# Fitting a nanobody to a halobacterial output domain

An isoleucine projects from a strand of the target, a halobacterial output domain-containing protein, offering a greasy knob among acidic neighbours. The starting nanobody cups it with CDR2 and a framework tryptophan, while CDR3 reaches toward the target's helices. However believable, the structures and binding effects described here are computed, not measured.

Target sequence: MDDQWPDEGEPDDELPGETGSVEELLRSGDVLELEPDGTDLRLTERFEQAWHERIEQMRGGDRATRWLAASRGIDPDEMTVSDDEAFVLTHDGEQIGRWHSRAAFLATLVAEPVLNEWLSMDRLAELPDRQRSELPARLSMFLERCPICDTALTFTEDIAEDGTLSVSLDCHDCGATVASGFVEES

Starting nanobody: QVQLVESGGGLVQAGGSLRLSCAASGFKFESGVFHWYRQAPGKEREWVAAIIGRTGSTHYADSVKGRFTISRDNAKNTVYLQMNSLKPEDTAVYYCNVEIITGLLFGYSYWGQGTQVTVSS

Backbone model:
Amino acid sequence: MDDQWPDEGEPDDELPGETGSVEELLRSGDVLELEPDGTDLRLTERFEQAWHERIEQMRGGDRATRWLAASRGIDPDEMTVSDDEAFVLTHDGEQIGRWHSRAAFLATLVAEPVLNEWLSMDRLAELPDRQRSELPARLSMFLERCPICDTALTFTEDIAEDGTLSVSLDCHDCGATVASGFVEES
Amino acid sequence: QVQLVESGGGLVQAGGSLRLSCAASGFKFESGVFHWYRQAPGKEREWVAAIIGRTGSTHYADSVKGRFTISRDNAKNTVYLQMNSLKPEDTAVYYCNVEIITGLLFGYSYWGQGTQVTVSS
Repeated sequence: MDDQWPDEGEPDDELPGETGSVEELLRSGDVLELEPDGTDLRLTERFEQAWHERIEQMRGGDRATRWLAASRGIDPDEMTVSDDEAFVLTHDGEQIGRWHSRAAFLATLVAEPVLNEWLSMDRLAELPDRQRSELPARLSMFLERCPICDTALTFTEDIAEDGTLSVSLDCHDCGATVASGFVEES
Repeated sequence: QVQLVESGGGLVQAGGSLRLSCAASGFKFESGVFHWYRQAPGKEREWVAAIIGRTGSTHYADSVKGRFTISRDNAKNTVYLQMNSLKPEDTAVYYCNVEIITGLLFGYSYWGQGTQVTVSS
């Protein structure tokens, strides 16, 4: 258990590890910027608008699920959609994706192509595979508008029974959870 | 540079009370999620209580509910743990911890030095 007690034996910056490198990429690429008070990050207006415009293009009908199927080489007529407690896509009895909601699905699905166009593929390829695959979901925590109904989103912190901090981003109007996660010790 | 400094520990008889303090500096106090943890000799560290800086919401482990109260004073950048009805089982080193959520949900976690609480029977 010695590794549970962080030891900052020397004063140094919160140097970028894998997370800091991603943050630098997104800031230098005009995806994220510091808020005016200098304490937190937000989406740039240009990126937020580009992302939301693409969400709007994709949110009608089954357009997004058909696009995903095509990108995976799957016949969209062979996919099953469940949108009950979670948004789940299934092909041949196998779950191919699970999201908190249709809103979360739209946001994360759309984020990847927008990021590829906004940043270069070479820049994104420099990230470890895990960070790159997780980026759409993590970036969704910065959304200001619901992907489904355009209503402002609400950010909430909660503490589990064991003290673990979790966060979520929810739409007040439609009740969708757009993003959520547990904050892990870094 | 983030710093947390605990104080207020000591020796107290069972049934008594103590108030621990955690003075914070080096970050925007209202941005932190503050925790108290404790660790008794030979045992794993145990979460005790939390207060969310943004909302003031409080949370407690079952073992201390009704006896301990976490609170804050934003003007003094200080978090408190009021411990009442103390039991010998509460004997431990108590640590203040803050999680500061920045960027892509990668929290930075900082710890105080700890303060000893000893409850005699």

Residues are numbered sequentially along each chain, without an antibody scheme, making that isoleucine target I159. Every swap is made in the binder. Each mutant is built from and compared with the working design, the best so far, initially the starting nanobody.

## Mutant 1

What does F106N do in CDR3?

Prediction: The modelled interface holds about steady, and the swap is not kept. Binder F106 rests against target T19 and R138. Asparagine gives up R138 but stays against T19 and hydrogen-bonds to it, so a polar contact may offset the lost aromatic packing.

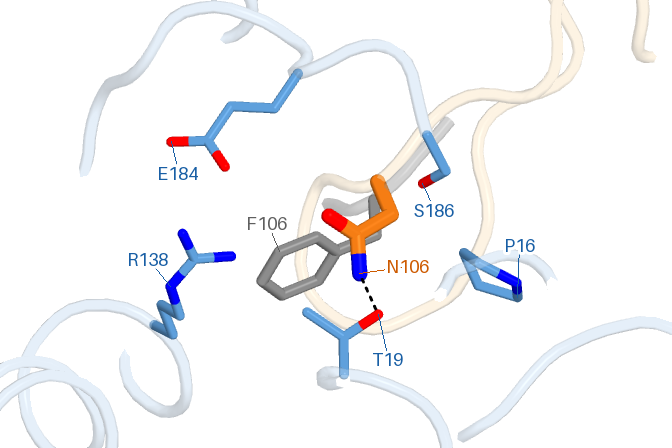
F106N near target T19 and R138, with the old side chain gray, the new one orange and target residues blue. These views use one predicted model apiece and draw its polar contacts as dashes; the text goes by what most predictions agree on, which may be fewer bonds.

## Mutant 2

How does R54H fare in CDR2?

Prediction: The modelled interface deteriorates, so arginine stays. Binder R54 lies against target F155, hydrogen-bonds to its backbone and forms a salt bridge with target E157. Histidine touches and hydrogen-bonds to E157 alone. Shorter and mostly neutral, it probably cannot replace arginine's reach and charge.

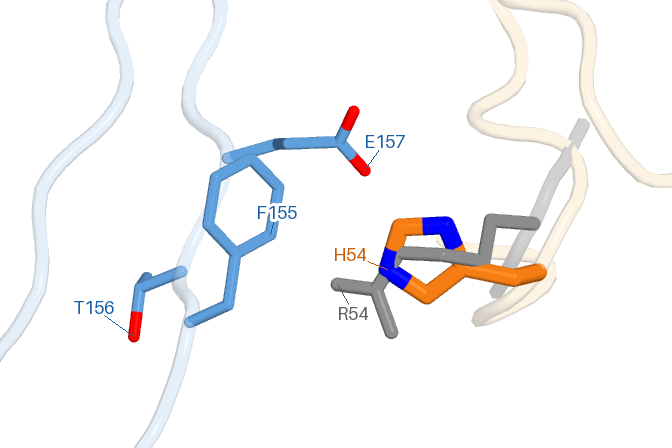
R54H beside target F155, T156 and E157.

## Mutant 3

What follows from V33M/T55R, in CDR1 and CDR2?

Prediction: The modelled interface deteriorates sharply, and both swaps are dropped. Binder V33 sits against target L165, while binder T55 only grazes target E157. The mutant cannot be placed reliably, so its contacts are unknown. Either larger side chain might crowd the target's strands, but neither can be singled out.

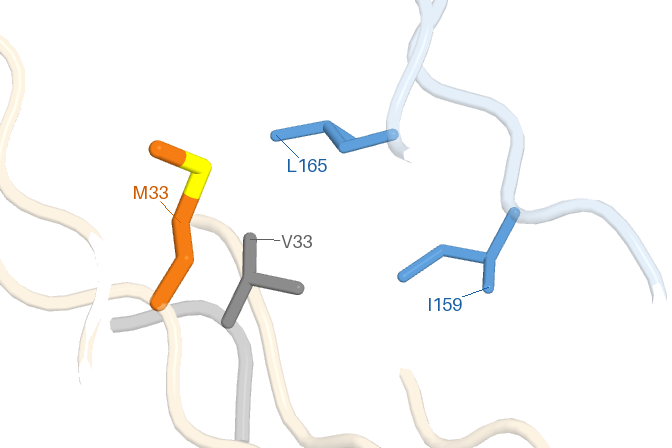
V33M with target I159 and L165.

## Mutant 4

What comes of adding a hydroxyl with F106Y?

Prediction: Little changes in the modelled interface, and phenylalanine remains. Tyrosine meets target T19 and R138 as phenylalanine does, suggesting that the hydroxyl adds little. Nearby, binder L104 trades packing against target E23 for target L32.

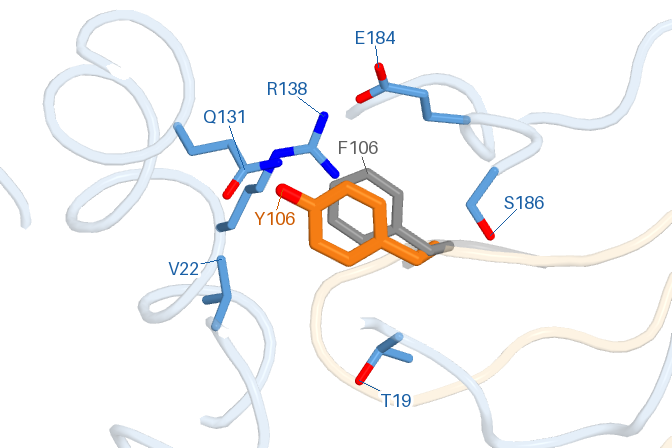
F106Y among target T19, V22 and R138.

## Mutant 5

Where does L105V, in CDR3, leave the design?

Prediction: The modelled interface stays roughly level, so the working design is unchanged. Both leucine and the shorter valine touch target M141. Binder L104 loses its packing and backbone hydrogen bond with target R138, apparently at little net cost.

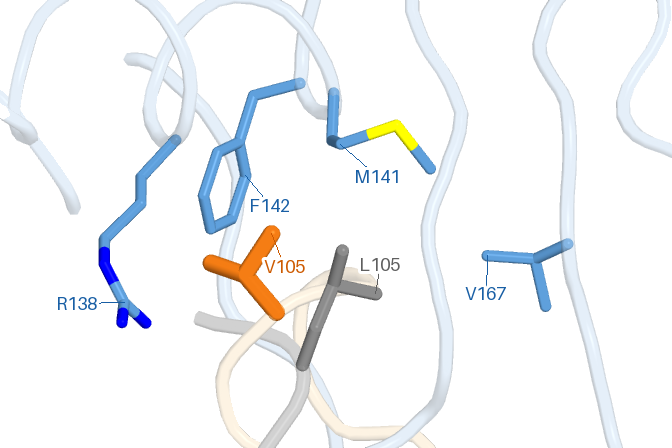
L105V near target R138, M141 and F142.

## Mutant 6

What happens when R54W brings an indole into CDR2?

Prediction: This swap makes the modelled interface deteriorate and is discarded. Tryptophan still leans on target F155 but lacks arginine's hydrogen bond to that backbone and its salt bridge to target E157. Packing alone seems insufficient here. Elsewhere, binder E99 gains target V183 and binder A50 loses target I159.

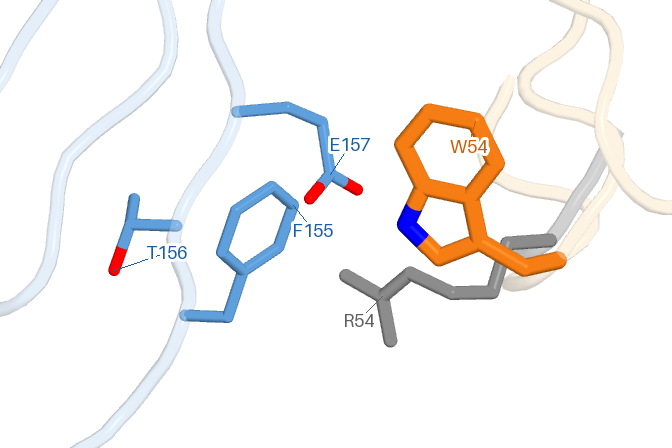
R54W alongside target F155 and E157.

## Mutant 7

What does the charge reversal K28D do in CDR1?

Prediction: The modelled interface is about as good as before, and lysine is retained. Binder K28 forms a salt bridge with target D37, whereas aspartate finds no lasting partner. Binder L104 also stops packing against target E23. The bridge may be worth little, as is common where water competes for charged groups.

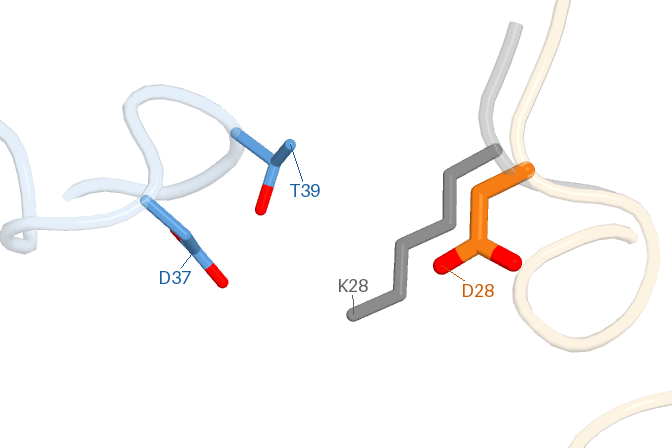
K28D near target D37 and T39.

## Mutant 8

How does CDR3 respond to E99Q/G107A?

Prediction: The modelled interface improves, and this becomes the working design. Binder Q99 keeps glutamate's contact with target L165 while removing a negative charge near an acidic surface. Binder G107 only brushes the target's tail, but A107 makes backbone-to-backbone hydrogen bonds there with E184 and S186. Binder L105 gains target G181, and binder I101 loses target V183. Reduced repulsion and a stiffer loop are both plausible causes, and the pairing leaves the credit unassigned.

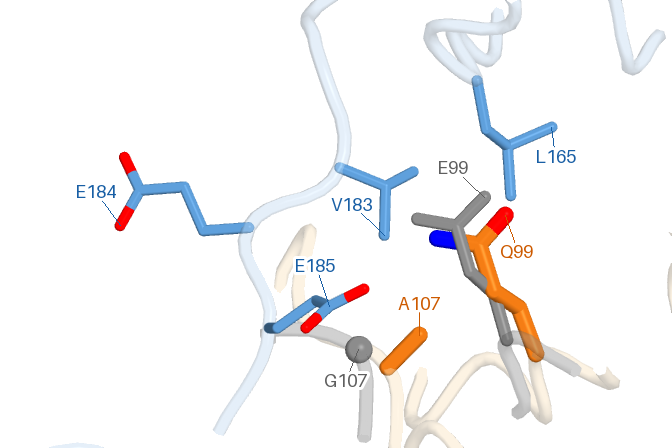
E99Q/G107A with target L165, V183, E184 and E185.

## Mutant 9

What is the effect of removing a side chain with L105G?

Prediction: With glycine the modelled interface improves, and the swap is carried forward. Binder L105 touches target R138, M141 and G181, and its backbone hydrogen-bonds to that of target E184. Glycine keeps only the hydrogen bond. The contacts do not explain the gain, though glycine's flexibility may relieve strain in the loop.

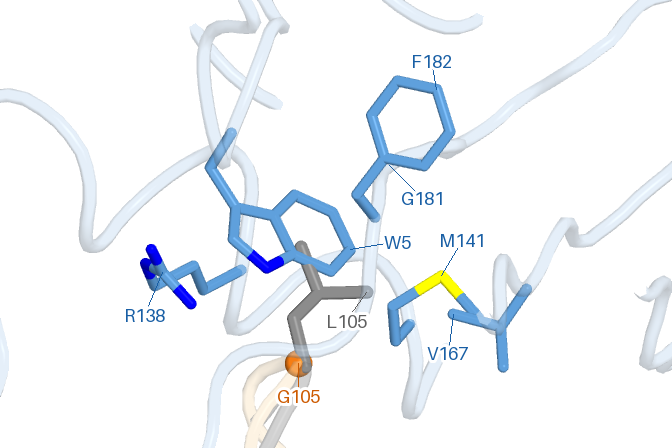
L105G amid target R138, M141 and G181.

## Mutant 10

What do the polar swaps G103Q/F106S bring?

Prediction: The modelled interface deteriorates severely, and neither is kept. Binder G103 skims target F142, while glutamine presses against it and target L41. Serine gives up binder F106's contacts with target T19, R138 and E184, scarcely reaching target W5. Binder L104 also loses its packing with target L26, R138 and L139. Disrupted packing against the helices is a likely cause, and either swap could be responsible.

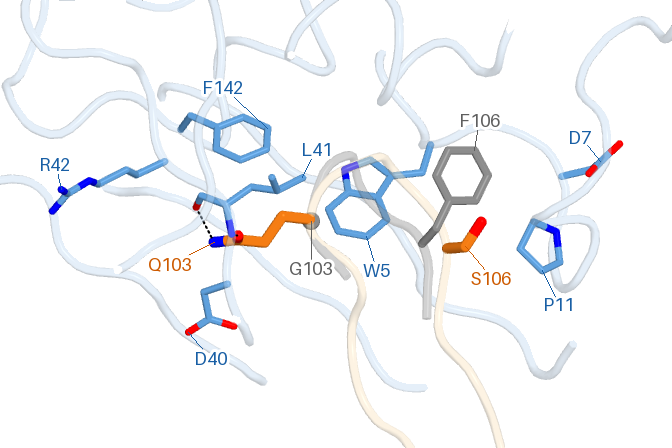
G103Q/F106S with target W5, L41 and F142.

## Mutant 11

How does the design take R54S?

Prediction: A large deterioration of the modelled interface leaves arginine in place. Serine hydrogen-bonds to target E157, but the salt bridge and the hold on target F155 disappear. The binder shifts, losing backbone bonds to target E184 and S186. Histidine, tryptophan and serine all fall short, suggesting that this site favors length and positive charge together.

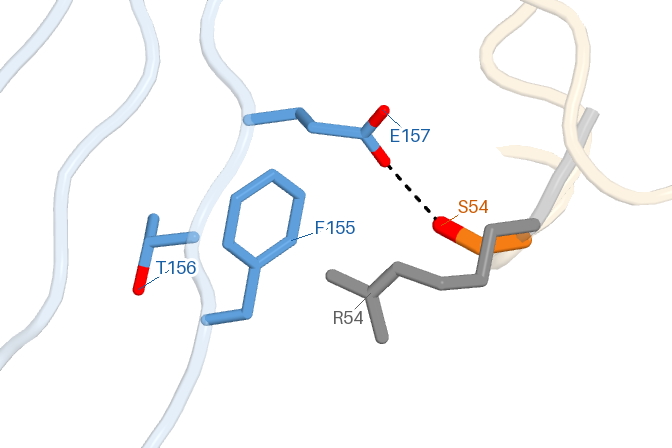
R54S next to target F155, T156 and E157.

## Mutant 12

What results from Q99L/F106T?

Prediction: The modelled interface deteriorates, so the pair is set aside. Binder L99 keeps target L165 and adds target E185. Binder T106 retains target E184 but loses target T19 and R138, and binder L104 no longer packs against target R138 and L139. These losses may outweigh gains elsewhere, including a restored bridge from binder K28 to target D37, although neither swap is tested alone.

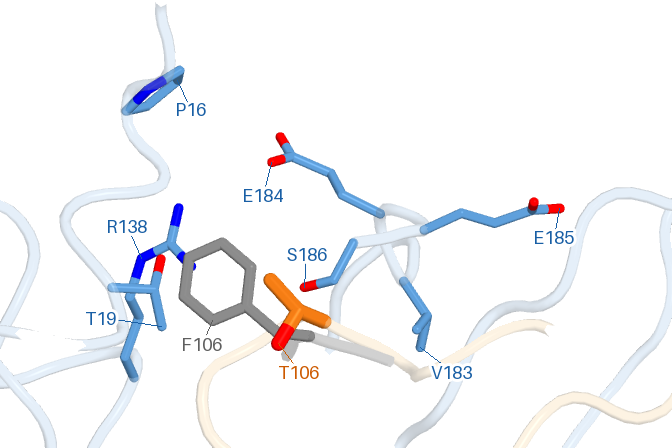
F106T near target T19, R138 and E184.

## Mutant 13

What does an aromatic ring do in G105Y?

Prediction: Tyrosine makes the modelled interface deteriorate, and glycine stays. The backbone bond to target E184 survives, while the new side chain meets target R138, M141, V167, S180 and G181 and hydrogen-bonds to the S180 backbone. These added contacts do not account for the result; fitting the ring may strain the loop.

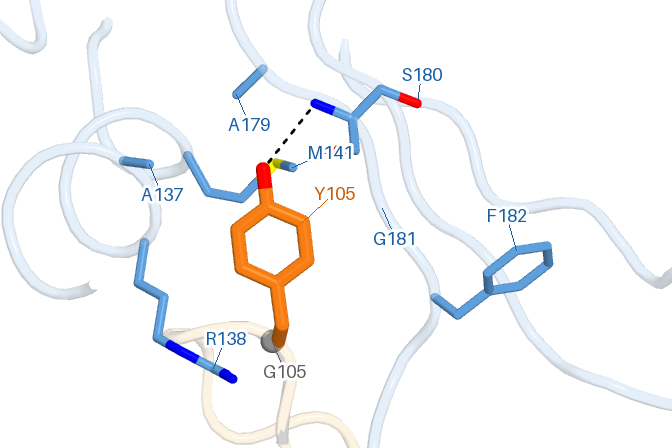
G105Y among target R138, M141, S180 and G181.

## Mutant 14

What happens with A50D in CDR2?

Prediction: The modelled interface deteriorates greatly, and alanine is retained. Binder A50 lies against target I159, together with binder W47, I52 and H59. No dependable arrangement emerges for the mutant. Aspartate would probably bury a charge against the isoleucine, shedding water without gaining a polar partner.

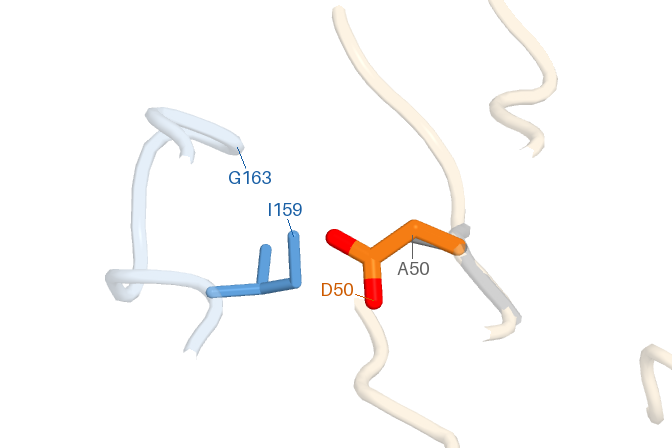
A50D, overlaid on the working design's pose, beside target I159 and G163.

## Mutant 15

How does I101V/Y108K turn out?

Prediction: Together the swaps make the modelled interface deteriorate, and both are dropped. Binder I101 touches target L165, but the shorter valine has no consistent contact. Binder Y108 rests on target S186, which lysine hardly reaches. The backbone bond from binder G105 to target E184 also goes. Lost packing at either swapped position could contribute.

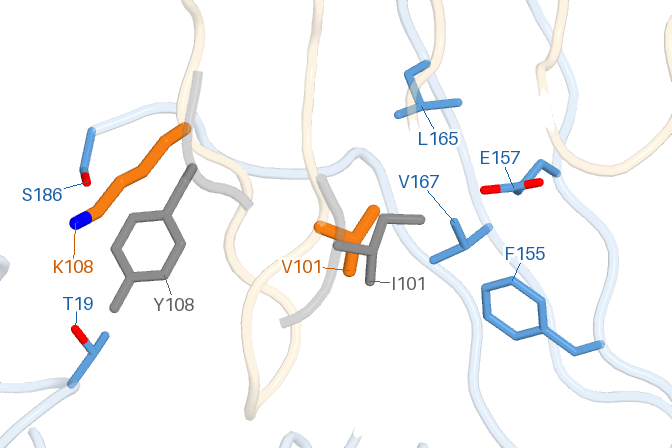
I101V/Y108K with target F155, L165, V167 and S186.

## Mutant 16

Where does G105L/S109N lead?

Prediction: The modelled interface deteriorates, and the working design stands. Leucine regains target R138, M141 and G181 while keeping the backbone bond to target E184. Asparagine stays against target E185 but loses serine's hydrogen bond to it. The result fits the earlier preference for glycine at binder position 105, though S109N may share the blame.

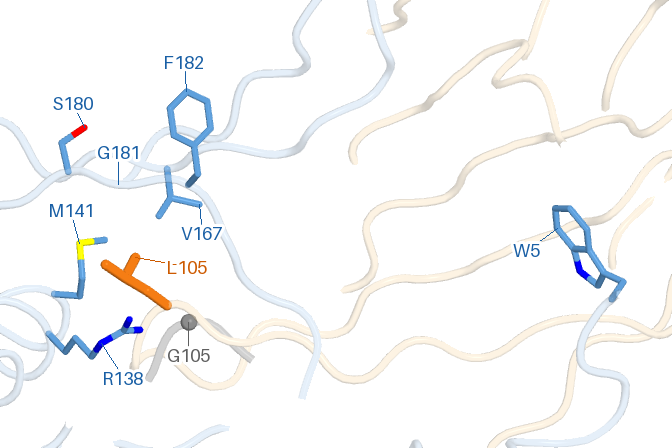
G105L beside target R138, M141 and G181.

## Mutant 17

What does moving a methyl branch with I101L do?

Prediction: The modelled interface improves, and leucine is adopted. Binder I101 contacts target L165, whereas L101 settles against target F155, E157, V167 and V183. The two side chains are the same size, so branching farther from the backbone probably suits this largely hydrophobic patch better.

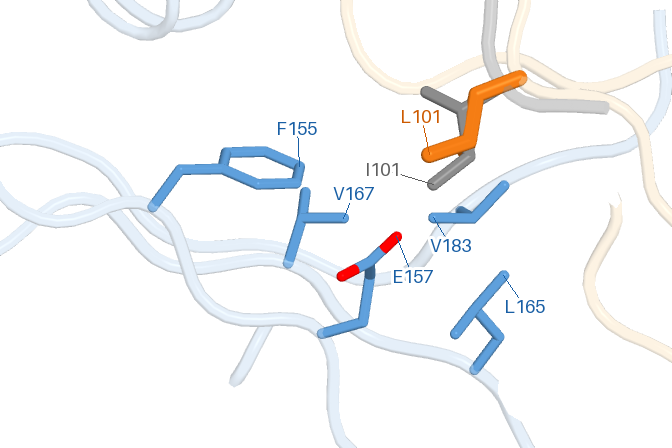
I101L among target F155, E157, L165, V167 and V183.

## The final design and what the target wants

The best design carries E99Q/I101L/L105G/G107A. Its modelled interface is confidently predicted and greatly improved over the start.

Final nanobody: QVQLVESGGGLVQAGGSLRLSCAASGFKFESGVFHWYRQAPGKEREWVAAIIGRTGSTHYADSVKGRFTISRDNAKNTVYLQMNSLKPEDTAVYYCNVQILTGLGFAYSYWGQGTQVTVSS

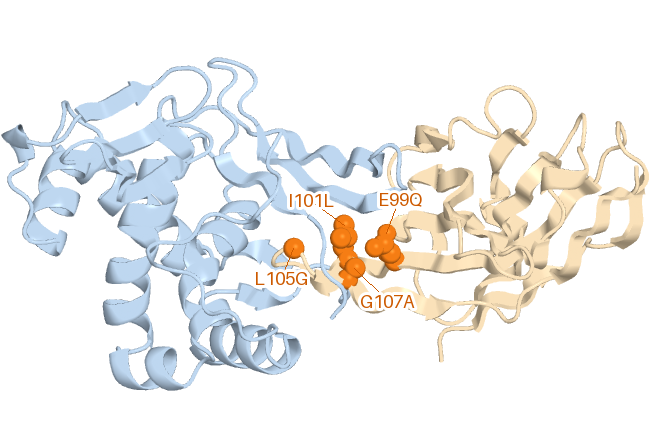
The whole final complex, with the target pale blue, the binder pale orange and side chains that differ from the start as orange spheres.

Along the target's strands, the predictions favor a small, nonpolar residue at binder position 50, with binder W47, I52 and H59 surrounding target I159. They favor arginine at binder position 54, spanning target F155 and E157, and leucine at binder position 101, reaching target V167 and V183. Binder V33 and Q99 cover target L165.

Toward the helices and tail, the favored arrangement sets hydrophobic binder L104 against target L26, L139 and F142. Small binder residues G105 and A107 pair their backbones with the tail, while binder Y108 and S109 add packing and a hydrogen bond. Binder position 106 tolerates phenylalanine, tyrosine or asparagine in the starting design, each touching target T19, and binder K28's salt bridge appears dispensable.

The predictions discourage a negative charge at binder position 50, replacing binder R54, and bulk at binder position 105, even when it adds contacts. They also disfavor V33M/T55R and G103Q/F106S as pairs, without revealing which swap does the harm.